# Tuning an antibody Fv against the RimO TRAM domain

The target is the TRAM domain of the ribosomal protein uS12 methylthiotransferase RimO from Rippkaea orientalis.

Target sequence: QNCIGQTVPVLIEQENPQTGQLIGRSPRFAPEVDGLVYVQGEAPLNTIVPVQITHADVYDLYGKTNL

Starting Fv, numbered sequentially along each chain: VH: EVQLVQSGAEVKKPGSSVKVSCKASGGSISDHPYSWVRQAPGQGLEWMGGIFADFNIINYAQKFQGRVTITADESTSTAYMELSSLRSEDTAVYYCARERLEDRGLDIWGQGTLVTVSS VL: NFMLTQPHSVSESPGKTVTISCTRSSGSIDSKILYWYQQRPGSAPTTVIYRGDKRFSGVPDRFSGSIDSSSNSASLTISGLKTEDEADYYCQSSGKSPLSVVFGGGTKLTVL

In silico complex, binder last:
């Protein structure tokens, strides 16, 4: 299903402090799916933030947040 | 409509570094992934790494980890690849290419930059 | 990690049909991330087939792509061979790592 353009909740699980890369998962997807959401912007770890999906590949989603 | 224009050919000594540029004319360097691919004379294509600057994603092929640095400068719409500790086997044409994120294909290629490493 | 294996070279006469294989060493071959490139000497590669079986814009319909799940391979088929088809051909796929790209070893096509 095409999620591009949709805003989904994303739990921010990781941040790479050297690069600023943010990675999360959305509760909207099945738990056994190994898909990540790469997030552009700033968000605290272990919080759920709204992420507007801008891209998708075969494995993962990509989106932005304006916190 | 987007064109990738790379810096000119270089001749380098072993042990030195080279930094190749790739300008995205007519588009942004940050809103798509960009890959670096090299090809030694008479050899196949070899992926070196890529960058998706908007998402702070940089990924390097294991073979080049520790020797390659890929960066992007959004203000000039230019990506860079720097390869250090050059050896004669690093003689190759170095390409930048724009990646289609959805299917990982490289849909726009630069013209290539010949780097010759010789004593 | 996986490899994509192609024959080193193939040859055939003008007007005939050639098939170039691309076999994935581990993990299932996936048309959604499978490309074929053509490279003429002195030039950058250009896309021929994307997503396993779709022709890129401007590519003649005598080029076709297919997937065979039982052999875990992709094929590029060129019918009605012309001398201008003489080039190197690369398949490409990916693993899970973001942005990652894996090329096949390449196949030199000679049209005799």
């Amino acid at each position: 299903q095409n999620c591009i353009g949709q805003t989904v909740p994303v739990l921010i699980e990781q941040e790479n402090p050297q690069t600023g890369q943010l990675i999360g998962r959305s509760p909207r997807f099945a738990p056994e799916v190994d898909g990540l959401v790469y997030v552009q912007g700033e968000a605290p770890l272990n919080t759920i933030v709204p992420v507007q999906i801008t891209h998708a590949d075969v494995y993962d989603l990509y989106g932005k947040t304006n916190l | 409509e987007v064109q990738l224009v790379q810096s000119g050919a270089e001749v380098k000594k072993p042990g030195s570094s080279v930094k190749v540029s790739c300008k995205a004319s007519g588009g942004s360097i940050s809103d798509h992934p960009y890959s670096w691919v090299r090809q030694a004379p008479g050899q196949g294509l070899e992926w070196m790494g890529g960058i998706f600057a908007d998402f702070n994603i940089i990924n390097y092929a294991q073979k080049f980890q520790g020797r390659v640095t890929i960066t992007a400068d959004e203000s000039t719409s230019t990506a860079y690849m720097e390869l250090s500790s050059l050896r004669s086997e690093d003689t190759a044409v170095y390409y930048c290419a724009r990646e289609r994120l959805e299917d990982r294909g490289l849909d726009i290629w630069g013209q290539g930059t010949l780097v010759t490493v010789s004593s | 990690n996986f490899m994509l294996t192609q024959p080193h070279s193939v040859s055939e006469s003008p007007g005939k049909t050639v098939t170039i294989s691309c076999t994935r060493s581990s993990g299932s071959i996936d048309s959604k991330i499978l490309y074929w490139y053509q490279q003429r000497p002195g030039s950058a590669p250009t896309t021929v087939i994307y997503r396993g079986d779709k022709r890129f814009s401007g590519v003649p319909d005598r080029f076709s792509g297919s997937i065979d799940s039982s052999s875990n391979s992709a094929s590029l088929t060129i019918s009605g061979l012309k001398t201008e088809d003489e080039a190197d051909y690369y398949c490409q796929s990916s693993g899970k790592s973001p942005l990652s790209v894996v090329f096949g070893g390449g196949t030199k096509l000679t049209v005799l």

All structures and binding outcomes here come from computation, not measurement.

## Step 1: Light-chain G95→L

Light-chain G95→L, in CDR-L3, is predicted to strengthen binding and becomes the parent, the design that further changes build on. Glycine and leucine both only graze target Y59, so direct contacts do not explain the gain. Elsewhere, heavy-chain D31 gains a backbone hydrogen bond to target H55 and heavy-chain I57 leaves target Y62, suggesting that the Fv settles a little differently.

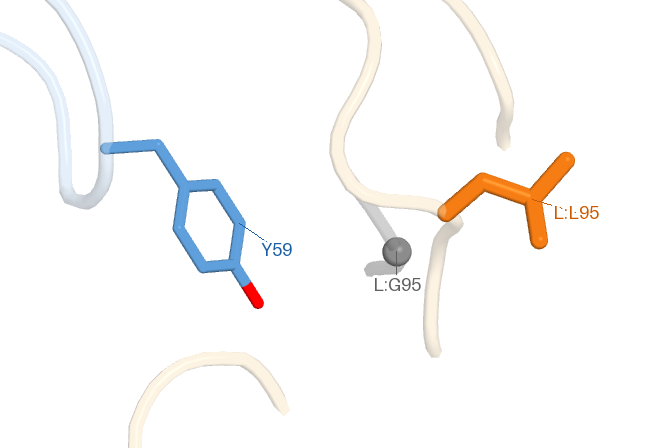
Light-chain G95→L beside target Y59, with the old residue gray, the new one orange and the target blue. Throughout, dashed lines are the polar contacts of just the one model drawn; the description keeps to bonds found in a majority of the models.

## Step 2: Heavy-chain N56→M and R104→N, light-chain K32→E

Together, heavy-chain N56→M (CDR-H2), heavy-chain R104→N (CDR-H3) and light-chain K32→E (CDR-L1) are predicted to weaken binding greatly, so the parent stays. In the parent, the asparagine hydrogen-bonds to the backbone of target T19, the arginine forms a salt bridge with target D57, and the lysine rests on target V58. The variant cannot be placed reliably, and this step alone cannot apportion the blame.

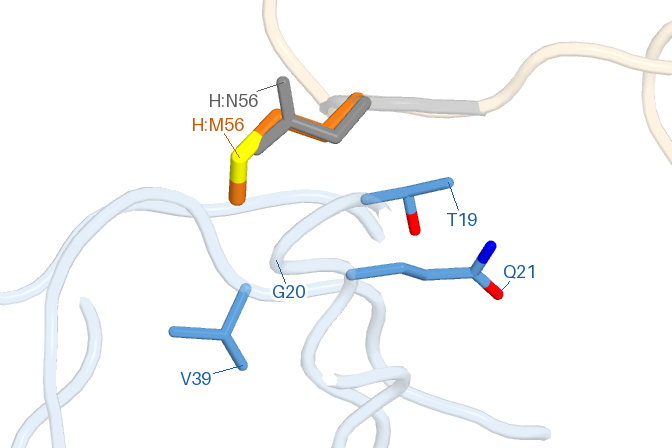
Heavy-chain N56→M laid onto the parent's pose, with target T19, G20, Q21 and V39.

## Step 3: Heavy-chain E102→Y

Predicted binding weakens sharply with heavy-chain E102→Y in CDR-H3. The glutamate only brushes target A56, D57 and V58, yet the tyrosine variant has no convincing bound arrangement. A bulky ring may fit poorly here, though such light contacts leave the cause uncertain.

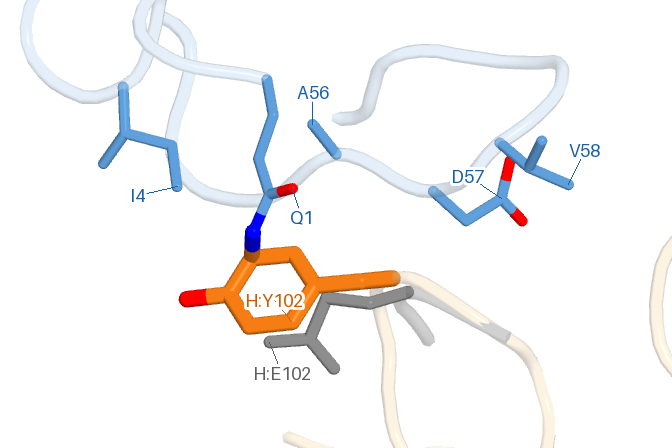
Heavy-chain E102→Y near target Q1, I4, A56, D57 and V58.

## Step 4: Light-chain I33→L

Light-chain I33→L, in CDR-L1, is predicted to weaken binding severely. Isoleucine lies against target V58 and Y59, whereas leucine yields no dependable model of the complex. The two are equal in size and similarly hydrophobic, so the position of the branch may matter to the loop's shape.

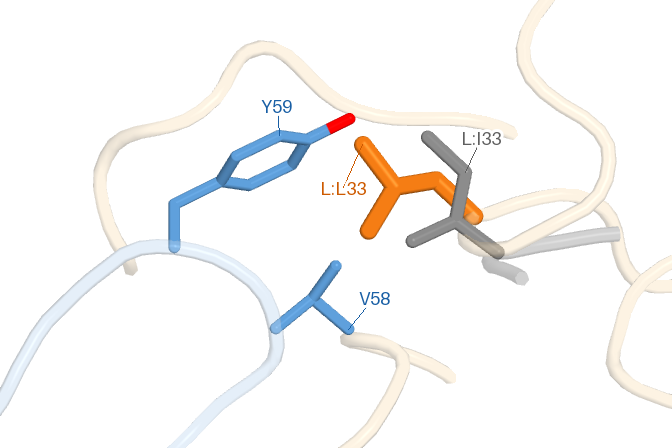
Light-chain I33→L beside target V58 and Y59.

## Step 5: Heavy-chain E102→D

Shortening the acid with heavy-chain E102→D is predicted to weaken binding greatly. Aspartate keeps the charge and skims target A56, D57 and V58 just as glutamate does, so the contacts offer no explanation. Since both a smaller and a larger residue fare badly, bulk cannot be the whole story.

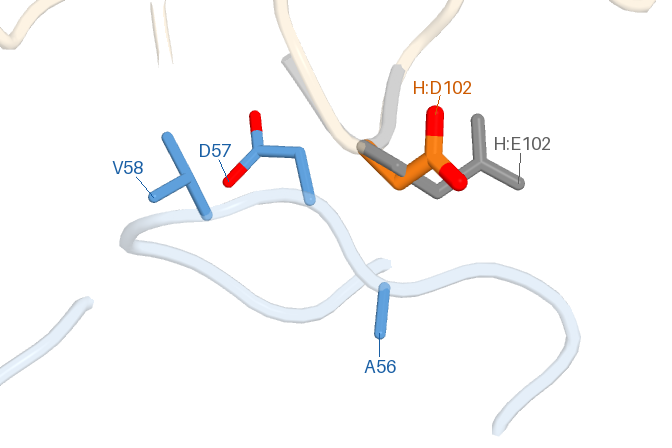
Heavy-chain E102→D with target A56, D57 and V58.

## Step 6: Heavy-chain R104→K, light-chain I33→L and L34→I

Combining heavy-chain R104→K with light-chain I33→L and L34→I is predicted to weaken binding. The lysine keeps the salt bridge to target D57 and presses against that residue, but lacks arginine's contact with target Y59. Arginine's flat guanidinium group may suit an aromatic neighbor better, although that change is not isolated.

Light-chain position 34 makes no lasting target contact either way. Light-chain L33 still reaches target V58 and Y59, so its effect in step 4 seems to depend on context.

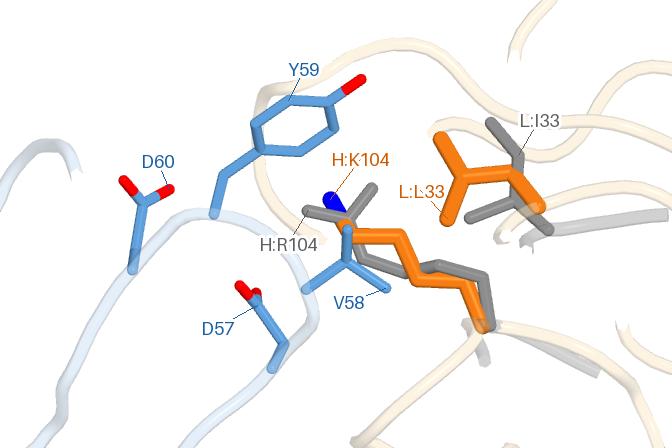
Heavy-chain R104→K and light-chain I33→L with target D57, V58, Y59 and D60.

## Step 7: Heavy-chain R100→K

Heavy-chain R100→K, in CDR-H3, leaves predicted binding essentially unchanged and is not kept. Neither residue engages the target steadily and both are positive, which fits a neutral result.

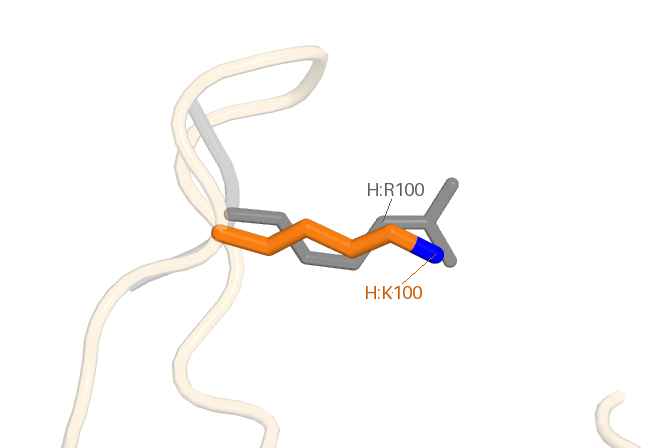
Heavy-chain R100→K, with no target residue near enough to draw.

## Step 8: Light-chain L95→V

Light-chain L95→V is predicted to weaken binding. The shorter valine loses leucine's faint contact with target Y59. Heavy-chain R104 also comes off that tyrosine, and light-chain P98 leaves target Y38.

In exchange, heavy-chain I57 and R104 engage target Y62, and light-chain K96 pairs with target D60. These gains apparently do not compensate, and leucine may act mainly by positioning its neighbors.

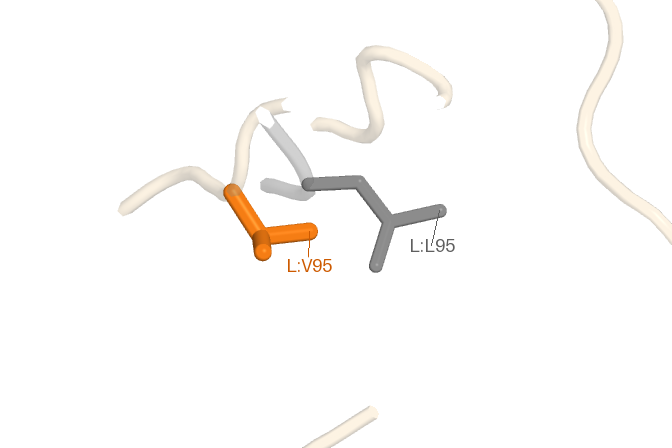
Light-chain L95→V, with no target residue close enough to show.

## Step 9: Heavy-chain R104→N

On its own, heavy-chain R104→N is predicted to weaken binding drastically. Short, neutral asparagine cannot replace arginine's salt bridge to target D57 and probably falls short of target Y59, and no reliable complex emerges. This change could be enough to account for step 2.

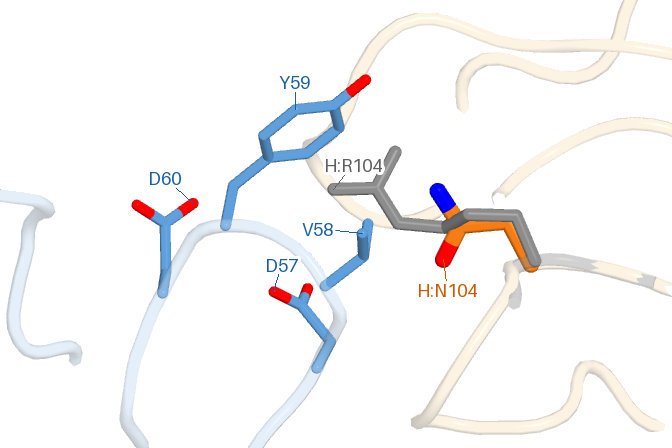
Heavy-chain R104→N laid onto the parent's pose, with target D57, V58, Y59 and D60.

## Step 10: Light-chain P98→S

With light-chain P98→S in CDR-L3, predicted binding is much weaker. Proline sits against target Y38, while serine instead hydrogen-bonds to target Y62. Even with added heavy-chain contacts to target G20, V58 and Y62, the trade is poor, perhaps because proline both covers an aromatic surface and stiffens the loop.

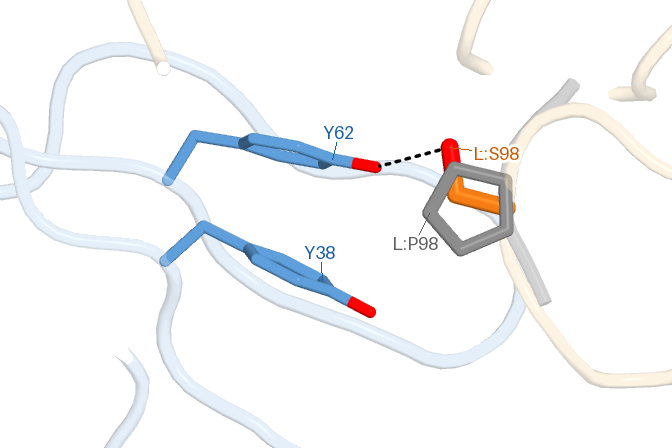
Light-chain P98→S with target Y38 and Y62.

## Step 11: Light-chain K96→R

Light-chain K96→R, in CDR-L3, is predicted to strengthen binding and joins L95 in the new parent. The lysine it replaces simply leans on target Y59. Arginine keeps that contact and adds a salt bridge to target D60 and a hydrogen bond to the backbone of target D34, plausibly because its broad tip can serve several partners. Heavy-chain L101 also gains a backbone-to-backbone hydrogen bond with target V58.

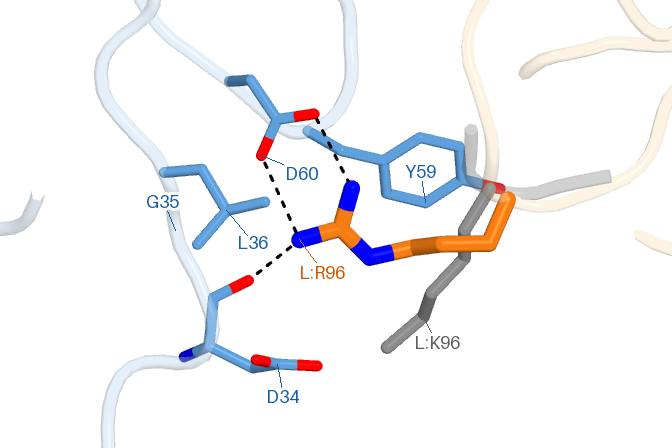
Light-chain K96→R with target D34, G35, L36, Y59 and D60.

## Step 12: Heavy-chain F55→N, light-chain K32→W and R96→N

Heavy-chain F55→N (CDR-H2) with light-chain K32→W and R96→N is predicted to weaken binding greatly. The changes remove a ring nestled among target Y38, Q40, H55, Y62 and G63, add bulk beside target V58, and take away the charge paired with target D60. Any of these could contribute, and the variant has no trustworthy pose to inspect.

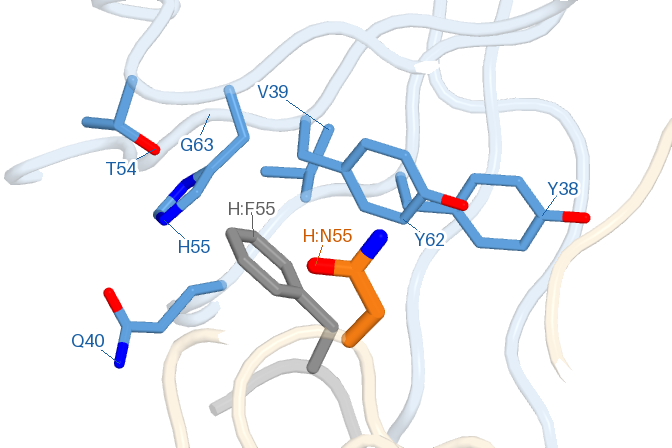
Heavy-chain F55→N laid onto the parent's pose, among target residues including Y38, Q40, H55 and Y62.

## Step 13: Heavy-chain F55→L

A large drop in predicted binding follows heavy-chain F55→L. Leucine holds on to target H55 and Y62 but loses Y38, Q40 and G63. Nearby, heavy-chain F52 leaves target Y62, heavy-chain I57 leaves target Y38, and target H55 switches its hydrogen bond from heavy-chain D31 to D54. Hydrophobicity alone seems insufficient: the broad ring probably fills this patch and seats the loop around it.

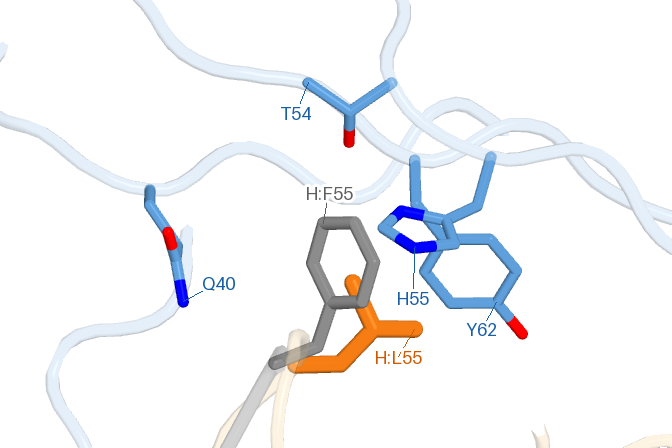
Heavy-chain F55→L, with the parent laid onto the new pose, beside target Q40, T54, H55 and Y62.

## Step 14: Heavy-chain F55→M and E102→R, light-chain R96→K

Heavy-chain F55→M and E102→R, made alongside light-chain R96→K, are predicted to weaken binding severely. The variant gives up the ring against target Y38 and Y62, reverses a charge near target D57, and undoes step 11. No credible complex results, and since all three positions are sensitive individually, none can be singled out.

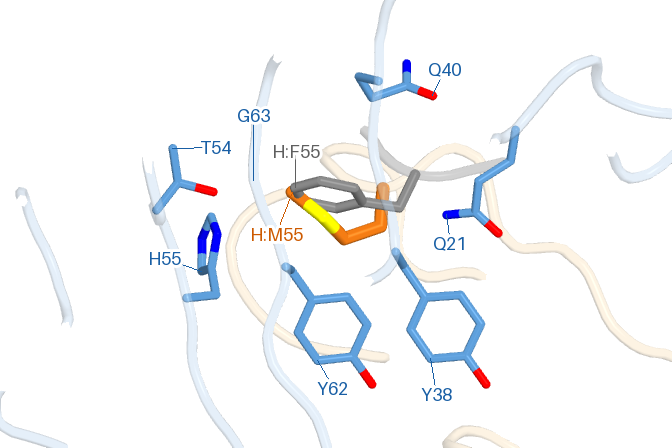
Heavy-chain F55→M among target residues including Y38, Q40, H55 and Y62.

## Step 15: Light-chain K32→N

Light-chain K32→N is predicted to weaken binding. Lysine lies against target V58, which asparagine hardly reaches, and the backbone hydrogen bond between that valine and heavy-chain L101 disappears. Lysine's long hydrocarbon stem is probably what suits this nonpolar partner.

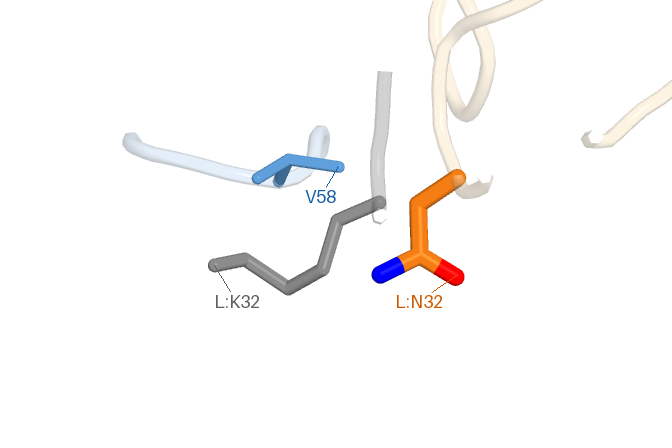
Light-chain K32→N beside target V58.

## Step 16: Heavy-chain N56→L and E102→P, light-chain K54→E

Heavy-chain N56→L and E102→P, together with light-chain K54→E (CDR-L2), are predicted to strengthen binding, and all three are carried forward. Where asparagine only grazes target T19 and Q21, heavy-chain L56 settles against T19, G20 and Q21, and its backbone hydrogen-bonds to Q21.

Heavy-chain P102 replaces glutamate's glancing contacts with packing against target D57 and takes over from heavy-chain L101 in bonding to the backbone of target V58. Proline may fix a favorable loop shape while removing an acid near an acidic target residue. Light-chain position 54 has no steady contact before or after. The credit belongs to the set, since none of these changes is tested alone.

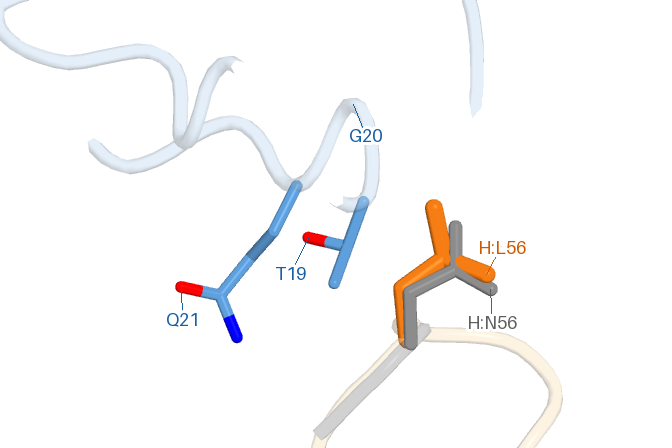
Heavy-chain N56→L with target T19, G20 and Q21.

## Step 17: Heavy-chain F52→I

Heavy-chain F52→I, in CDR-H2, is predicted to weaken binding greatly, so the parent stands. Phenylalanine rests on target H55 and Y62, whereas isoleucine merely brushes Y62. Heavy-chain R104 also loses its packing against target D57. A flat ring likely spans the two aromatic residues better than a short, branched side chain.

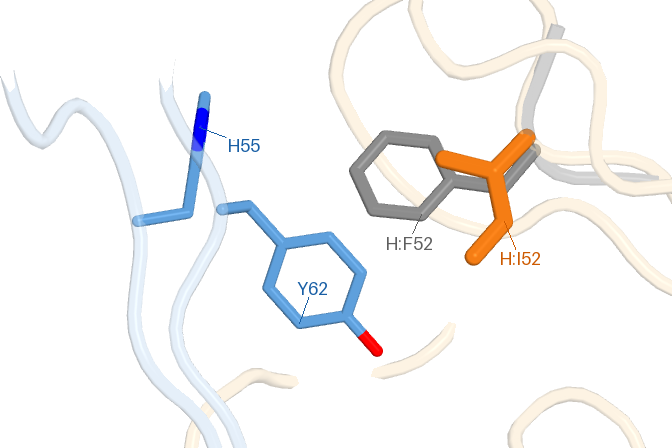
Heavy-chain F52→I with target H55 and Y62.

## The best design and what the target wants

The best design comes from step 16 and is predicted to bind far more strongly than the start, with a confidently modelled interface. It carries heavy-chain N56→L and E102→P, plus light-chain K54→E, G95→L and K96→R.

Final sequence: VH: EVQLVQSGAEVKKPGSSVKVSCKASGGSISDHPYSWVRQAPGQGLEWMGGIFADFLIINYAQKFQGRVTITADESTSTAYMELSSLRSEDTAVYYCARERLPDRGLDIWGQGTLVTVSS VL: NFMLTQPHSVSESPGKTVTISCTRSSGSIDSKILYWYQQRPGSAPTTVIYRGDERFSGVPDRFSGSIDSSSNSASLTISGLKTEDEADYYCQSSLRSPLSVVFGGGTKLTVL

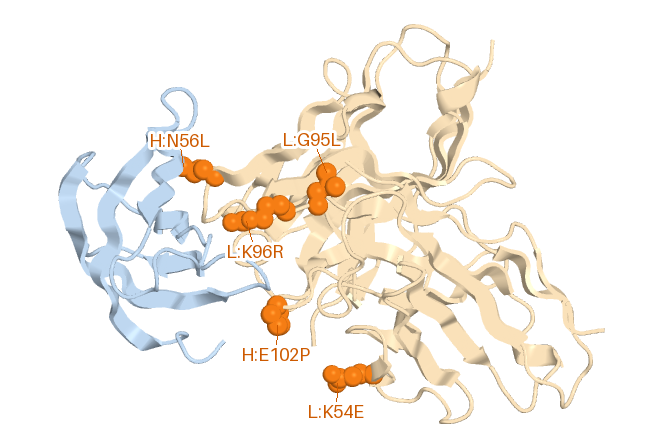
The final complex, with the target pale blue, the binder pale orange and side chains that differ from the start as orange spheres.

The predictions favor aromatic rings at heavy-chain 52 and 55, covering the target surface around Y38, H55 and Y62, with light-chain P98 also against Y38. They favor arginines at heavy-chain 104 and light-chain 96, which lie on target Y59 and between them pair with target D57 and D60. Target V58 is best served by light-chain K32 and I33, while light-chain L95 seems to help indirectly. Heavy-chain L56 and P102 and light-chain E54 are supported only as a group.

The changes to avoid are aliphatic replacements for the two rings, short polar residues in place of the long basic contacts or light-chain P98, and tyrosine or aspartate at heavy-chain 102. Even a conservative swap at a lightly contacting position can carry a large predicted cost against this target.